# Fitting a helical minibinder to ribosomal protein uS9

This site on bacterial small ribosomal subunit protein uS9 mixes flexible, positively charged arginines and lysines with exposed hydrophobic side chains. A binder must cover the nonpolar patches while compensating the charged groups for any water it displaces.

Target sequence: MAVQYYEGIGRRKCATARVRILSGSGNFIVNDKNLGDYFTRFGDQETILAPFDATGETRSQYDVSVLVNGGGVTGQTDAVQLGLARAFVKMNSDYISVLRKAKLVTRDPRVKERKKPGLKRARKAPTYTKR

Starting binder, 90 residues: PEEEFEHEEEEMRQEIIELGEIVLEKIEEAGDQDKARELILFFFEMAWEDIIDEAAAMGIEDYDSVEDFLKDMSYEELLEFFEELLEIIQ

Co-folded model of the target and the binder:
Amino acid sequence: MAVQYYEGIGRRKCATARVRILSGSGNFIVNDKNLGDYFTRFGDQETILAPFDATGETRSQYDVSVLVNGGGVTGQTDAVQLGLARAFVKMNSDYISVLRKAKLVTRDPRVKERKKPGLKRARKAPTYTKR
Amino acid sequence: PEEEFEHEEEEMRQEIIELGEIVLEKIEEAGDQDKARELILFFFEMAWEDIIDEAAAMGIEDYDSVEDFLKDMSYEELLEFFEELLEIIQ
Repeated sequence: MAVQYYEGIGRRKCATARVRILSGSGNFIVNDKNLGDYFTRFGDQETILAPFDATGETRSQYDVSVLVNGGGVTGQTDAVQLGLARAFVKMNSDYISVLRKAKLVTRDPRVKERKKPGLKRARKAPTYTKR
Repeated sequence: PEEEFEHEEEEMRQEIIELGEIVLEKIEEAGDQDKARELILFFFEMAWEDIIDEAAAMGIEDYDSVEDFLKDMSYEELLEFFEELLEIIQ
């Protein structure tokens, strides 16, 4: 008999969100406010709640608490969504496919944007020799 | 306030390690090259901003995308790569 929660931490740009899912009655609290009171733009709630739609989990069976800081509103909504998605993966790893199909995660094409100047010491040679 | 931010970075690292262990288990269960690749891509999609430095250490920055980096790997190569990635993160 233990209180069990699943926690996902999401970070997007300068925003960080800690999301916890517990069995409950449908409360969704963000920084001590109801979800709709904290994220007021039309569409923000849809973005944040997309992981529930993707996994098919019923909101009324869970309580969600979010601590989010930093960034702007768009960064925070993305961070909360990512944290919620990560929490669902911990709840049931079979959700990976549905979450990926819903495109709720950060894209990997960013490798080109991160391309650093020159060859730094962190390189591929030692990591590939151990295959 | 400093202790909160310092714990945030360590907590994020533990978050990424936990996610990686879940993905690794799924890769081992699948035993399939195509599924392993998709699982690794999912991990990078979920964790990219948190593992940029570790990805660079694995040589991924020499490729246009993580998908290009992984595309020619066998199941065994994918599994070994992911295991080493998780070691570097830890």

All structures and outcomes here are computed predictions, not laboratory measurements. Each step changes binder residues in the current lead, the best design so far, and is judged against it.

## 1. E11D and M12I

Binder E11 forms a salt bridge with target R18, while binder M12 rests on target I9 and R11. What do a shorter acid and a branched hydrophobe do?

The score is about level, so the starting design stays. Both replacements keep those partners, which may explain the tie, although the pose shifts and binder E8 gains a bridge to target R11.

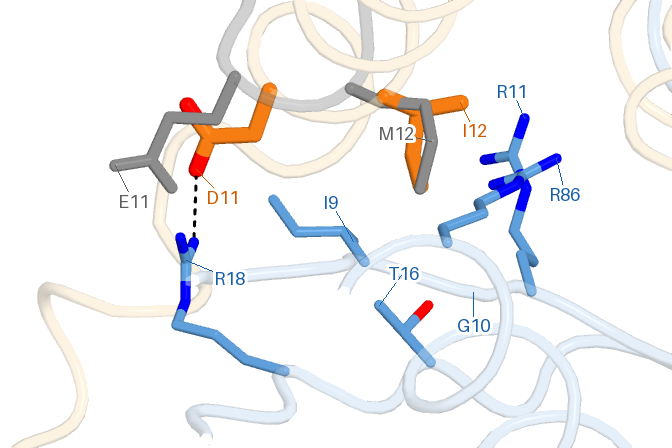
E11D and M12I, with old side chains gray, new ones orange, and target residues including I9, R11 and R18 blue. Here and below, any dashes link polar atoms that lie close in one sampled model; the description keeps to bonds found in a majority of the models.

## 2. E15D and I16T

Binder E15 touches target G8, I9 and R86, hydrogen-bonds to the I9 backbone and pairs with K90. Binder I16 only grazes R86. How does a shorter acid beside a hydroxyl fare?

This pair is superior by the score and is carried forward. In a shifted pose, D15 keeps the backbone bond and bridges both R86 and K90, despite lying near the target's acidic E7. T16 hydrogen-bonds to R86, while binder D50 loses its bridge to target R11. Better polar pairing around R86 probably helps, though neither change is tested alone.

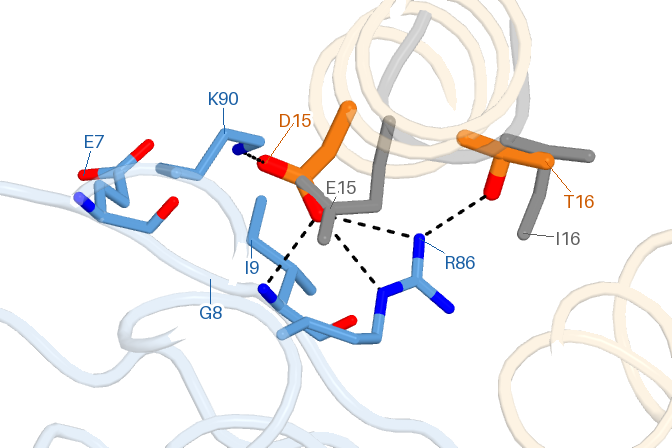
E15D and I16T beside target E7, G8, I9, R86 and K90.

## 3. A57K and V66I

Binder A57 brushes target P126, and binder V66 lies against target R107. Do larger side chains matter here?

The score hardly moves, and the current lead stands. The pose shifts, leaving K57 without a steady partner and I66 just reaching target V111, so the added bulk seems to find little use.

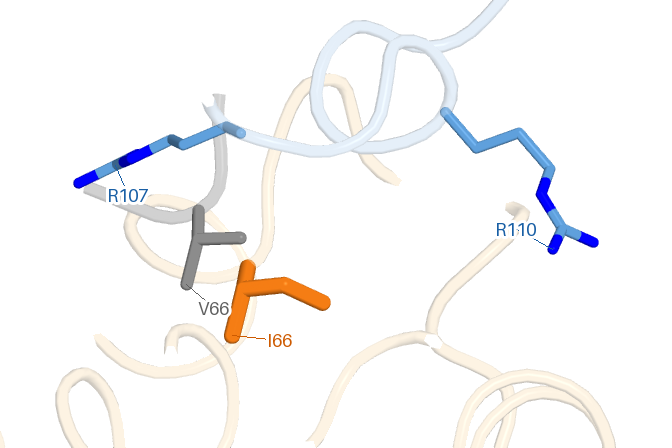
V66I with target R107 and R110.

## 4. F42W and E77D

Binder F42 sits against target V89, I96, L99 and R100, while binder E77 skims target Y128. What follows from enlarging the ring and shortening the acid?

The designs roughly tie, so neither change is kept. W42 touches the same residues except L99, and D77 grazes target Y128 and R131. The largely nonpolar patch apparently accepts either ring.

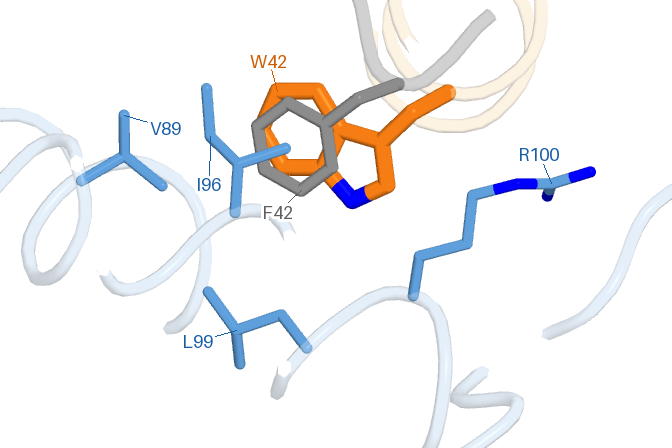
F42W with target V89, I96, L99 and R100.

## 5. E54I and E87Q

Binder E54 and E87 have no lasting target contact. Does removing their charges register?

The variant is comparable by the score and is set aside. The pose shifts, but neither replacement engages the target, suggesting that these two charges contribute little.

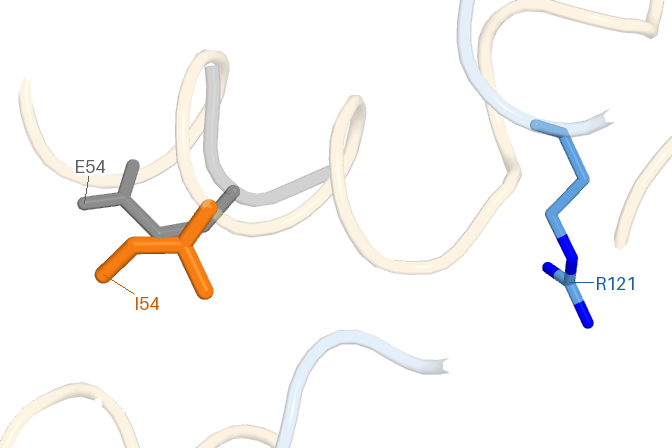
E54I with target R121.

## 6. E2P and M12I

Binder E2 has no steady partner, whereas binder M12 covers target I9, G10 and R11. What happens when isoleucine comes with a proline near the chain's start?

The result is superior by the score and becomes the current lead. P2 makes no steady contact, I12 touches I9 and R11, and binder D50 regains its bridge to R11. That bridge may help, but M12I also appeared in the tie of step 1, and the contacts do not settle which change matters.

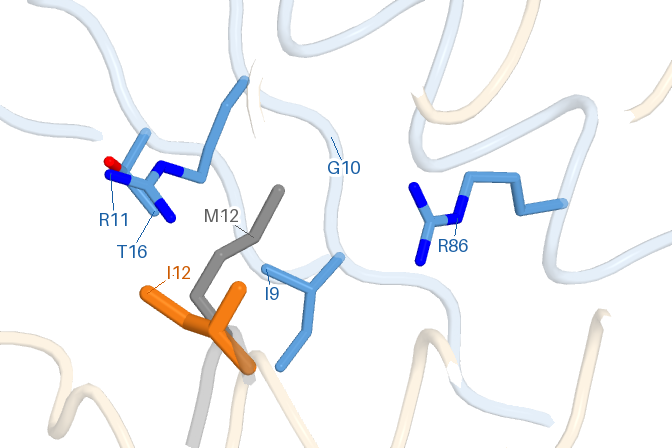
M12I among target I9, G10, R11, T16 and R86.

## 7. F44Q and D50L

Binder F44 lacks a regular target contact, while binder D50 bridges target R11 and R86. What if the first becomes polar and the second nonpolar?

By the score this design is inferior, and it is dropped. Q44 hydrogen-bonds to target D108, but L50 merely leans on R11. Depriving two arginines of an acidic partner probably outweighs the new bond.

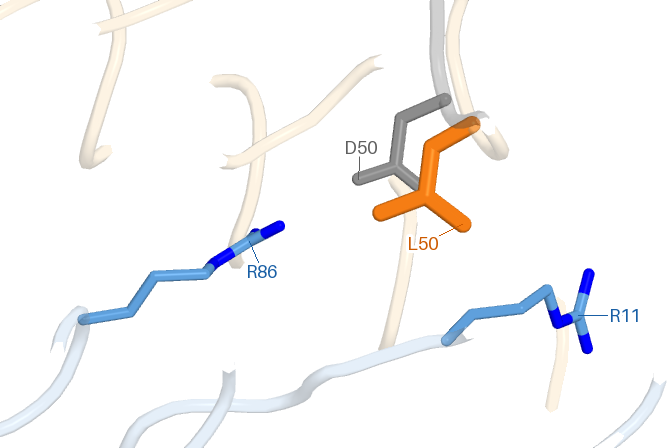
D50L with target R11 and R86.

## 8. F5T and D15W

Binder F5 rests on target L67. Binder D15 bonds to the target's I9 backbone and pairs with R86 and K90. How does removing one ring and adding another turn out?

It is far inferior by the score, so the current lead holds. T5 loses contact. W15 lies against target E7, G8, R86 and K90 and bonds to the E7 backbone, but cannot form salt bridges. Binder T16 and L19 also lose their hold on R86. Disrupting this cluster is a likely cause, though losing F5 may contribute.

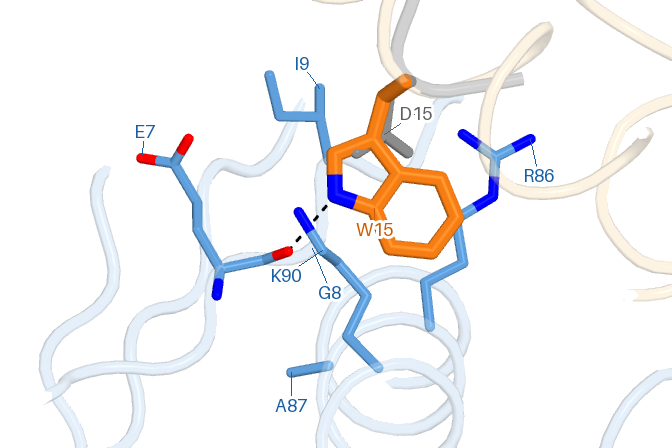
D15W among target E7, G8, I9, R86 and K90.

## 9. E4L and S65N

Binder E4 has no steady partner, and binder S65 lightly meets target R110 and V111. What do these two loop changes bring?

They leave the score about even and are not retained. In a shifted pose, L4 grazes target R18 and N65 has no lasting contact, apparently trading one marginal interaction for another.

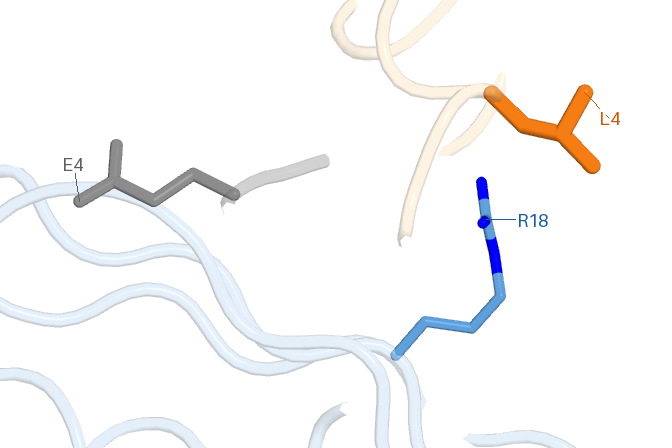
E4L near target R18, with the old binder overlaid on the new pose.

## 10. E6Q and E84R

Binder E6 makes no steady contact, while binder E84 lies against target Y128. What comes of neutralizing one charge and reversing the other?

Neither design is clearly superior, and the current lead remains. Q6 stays unengaged and R84 still meets Y128, suggesting that this contact depends more on side-chain length than on charge.

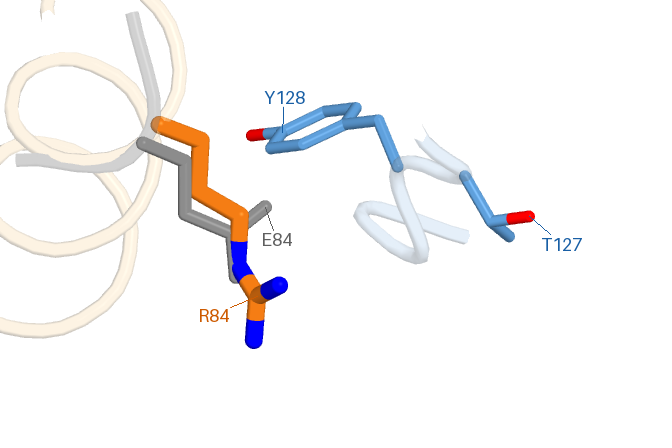
E84R beside target T127 and Y128.

## 11. A47R and E84D

Binder A47 just reaches target R86, and binder E84 rests on target Y128. How do a long base and a shorter acid compare?

The variant is far inferior by the score and is discarded. The pose shifts, and R47 bonds to the target's I9 backbone but presses a positive charge against R86, which loses its bond to binder T16. D84 loses Y128, and binder I22 leaves target V89 and S93. Crowding and repulsion at R86 plausibly hurt, although D84 may share the blame.

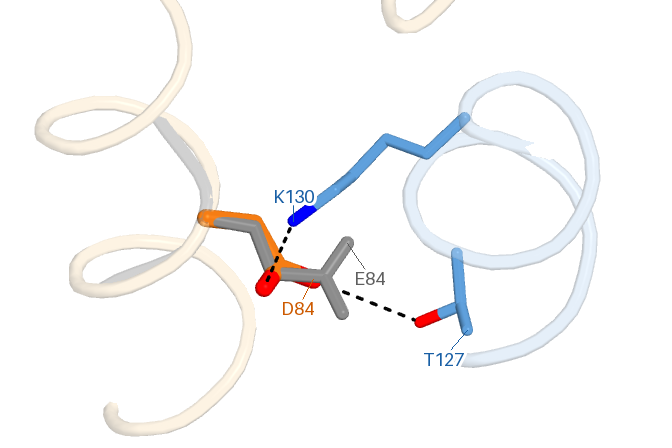
E84D with target T127 and K130, the old binder superimposed on the new pose.

## 12. E4G and E11D

Binder E4 still lacks a partner, while binder E11 pairs with target R18. What results from removing one side chain and shortening the other?

The design is superior by the score, and both changes join the current lead. The G4 backbone hydrogen-bonds to R18, and D11 keeps its bridge. Binder F5 gains target V68, and binder E8 bridges target R11 as binder D50 releases it. Glycine's flexibility may let the loop settle against the target's strands, though its effect is not isolated.

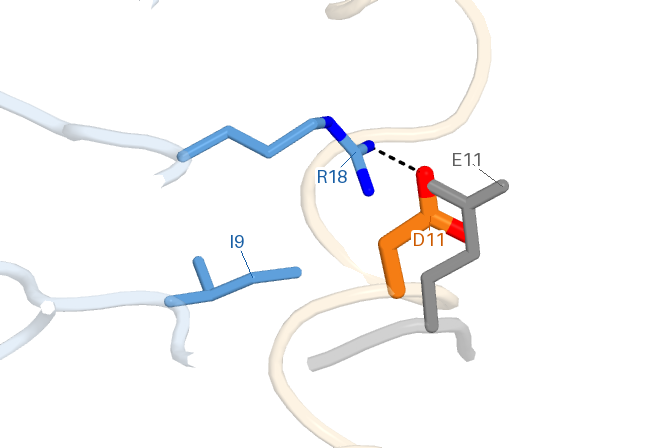
E11D with target I9 and R18.

## 13. L41R and A47M

Binder L41 leans on target R100, and binder A47 brushes target R86. What do arginine and an uncharged methionine do in their places?

They prove inferior by the score and are left behind. R41 brings like charge near R100. M47 presses on R86, which loses its links to binder D15 and T16. Repulsion may contribute, and the parallel with step 11 suggests that even neutral bulk at binder position 47 disturbs R86.

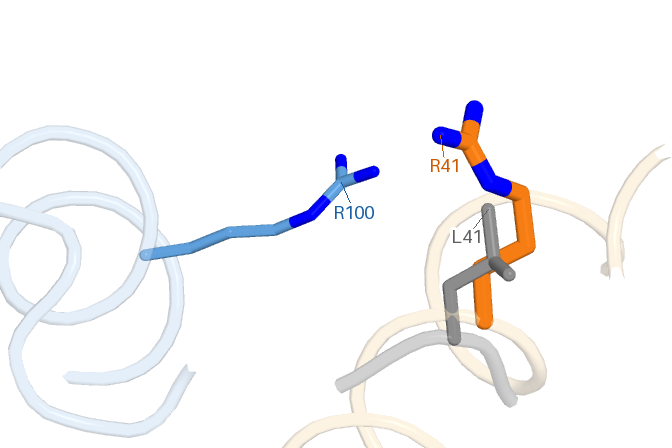
L41R beside target R100.

## 14. E18S and E80Q

Binder E18 bridges target K90, while binder E80 skims target Y128. How much do these acids count?

The score is essentially unchanged, so the current lead stays. S18 only grazes K90, and Q80 has no steady partner. The lost bridge may be dispensable because binder D15 also pairs with K90.

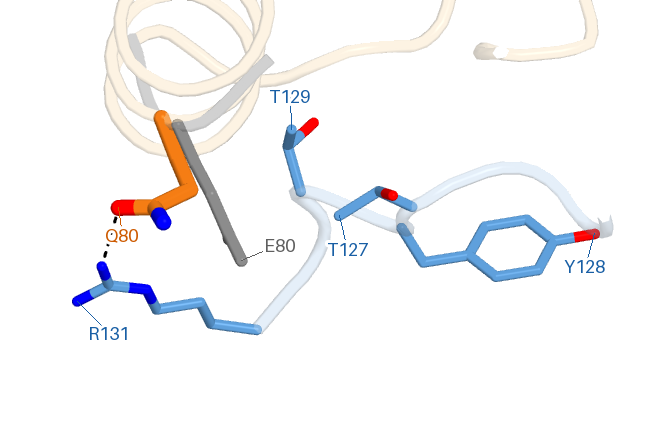
E80Q with target T127, Y128, T129 and R131.

## 15. D62H and E80M

Binder D62 lies against target R121, and binder E80 has only a glancing contact with target Y128. Do histidine and methionine alter the balance?

This is a near tie, and neither is adopted. Both lack steady contacts, while binder E87 gains a bridge to target K124. These peripheral interactions seem minor or interchangeable.

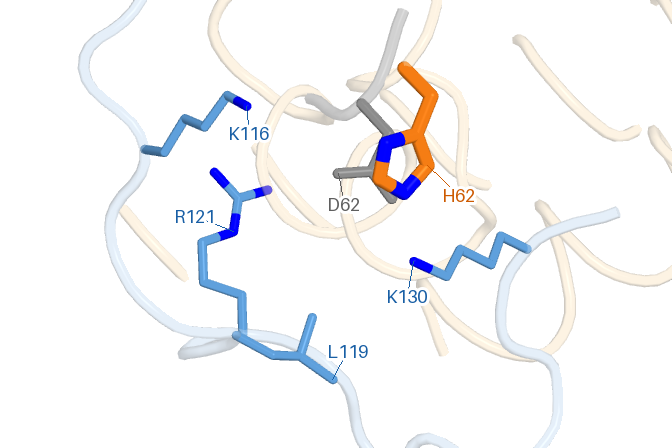
D62H with target K116, L119, R121 and K130.

## 16. G4E and F5S

Binder G4 bonds through its backbone to target R18, and binder F5 covers target T16, L67, V68 and N69. What happens with an acid and a small polar residue here?

The pair is inferior by the score and is not kept. Neither new residue holds a contact, and binder E8 exchanges its links to target R11 and T16 for a bond to N69. Releasing the loop probably explains the decline, but the two effects cannot be separated.

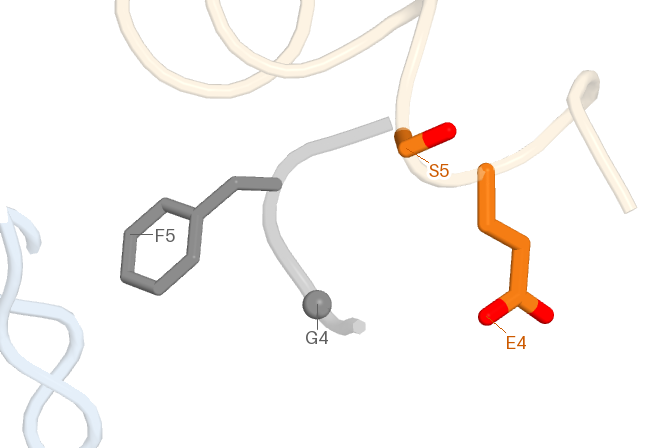
G4E and F5S, with the old binder overlaid on the new pose and no target residue near enough to draw.

## What the target asks of a binder

The best design comes from step 12 and carries E2P, E4G, E11D, M12I, E15D and I16T. It is far superior to the start by the score, and its interface is predicted with confidence.

Final sequence: PPEGFEHEEEDIRQDTIELGEIVLEKIEEAGDQDKARELILFFFEMAWEDIIDEAAAMGIEDYDSVEDFLKDMSYEELLEFFEELLEIIQ

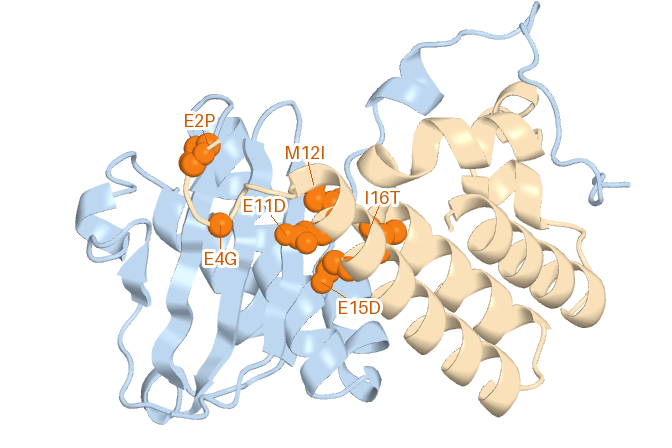
The final complex, with the target pale blue, the binder pale orange and side chains that differ from the start as orange spheres.

The predictions favor compact polar partners around target R86: binder D15, which also reaches target K90, the hydroxyl of binder T16, and an acid at binder position 50. Further binder acids meet other target arginines, with E8 and E9 at R11, D11 at R18, E45 at R100 and E49 at R12.

Nonpolar contacts complete the modelled interface. Binder F5 and I12 cover the target's strands, with glycine at binder position 4 offering a backbone bond. Binder L19, I22, L39, F42 and M46 line the helical surface around target V89 and I96, and position 42 tolerates either ring tried. Long side chains at binder position 84 keep contact with target Y128.

Although every change was tested in a pair, the predictions argue against bulk at binder positions 15 and 47, losing the acid at 50, stripping the ring from 5, and placing positive charge beside target R86 or R100.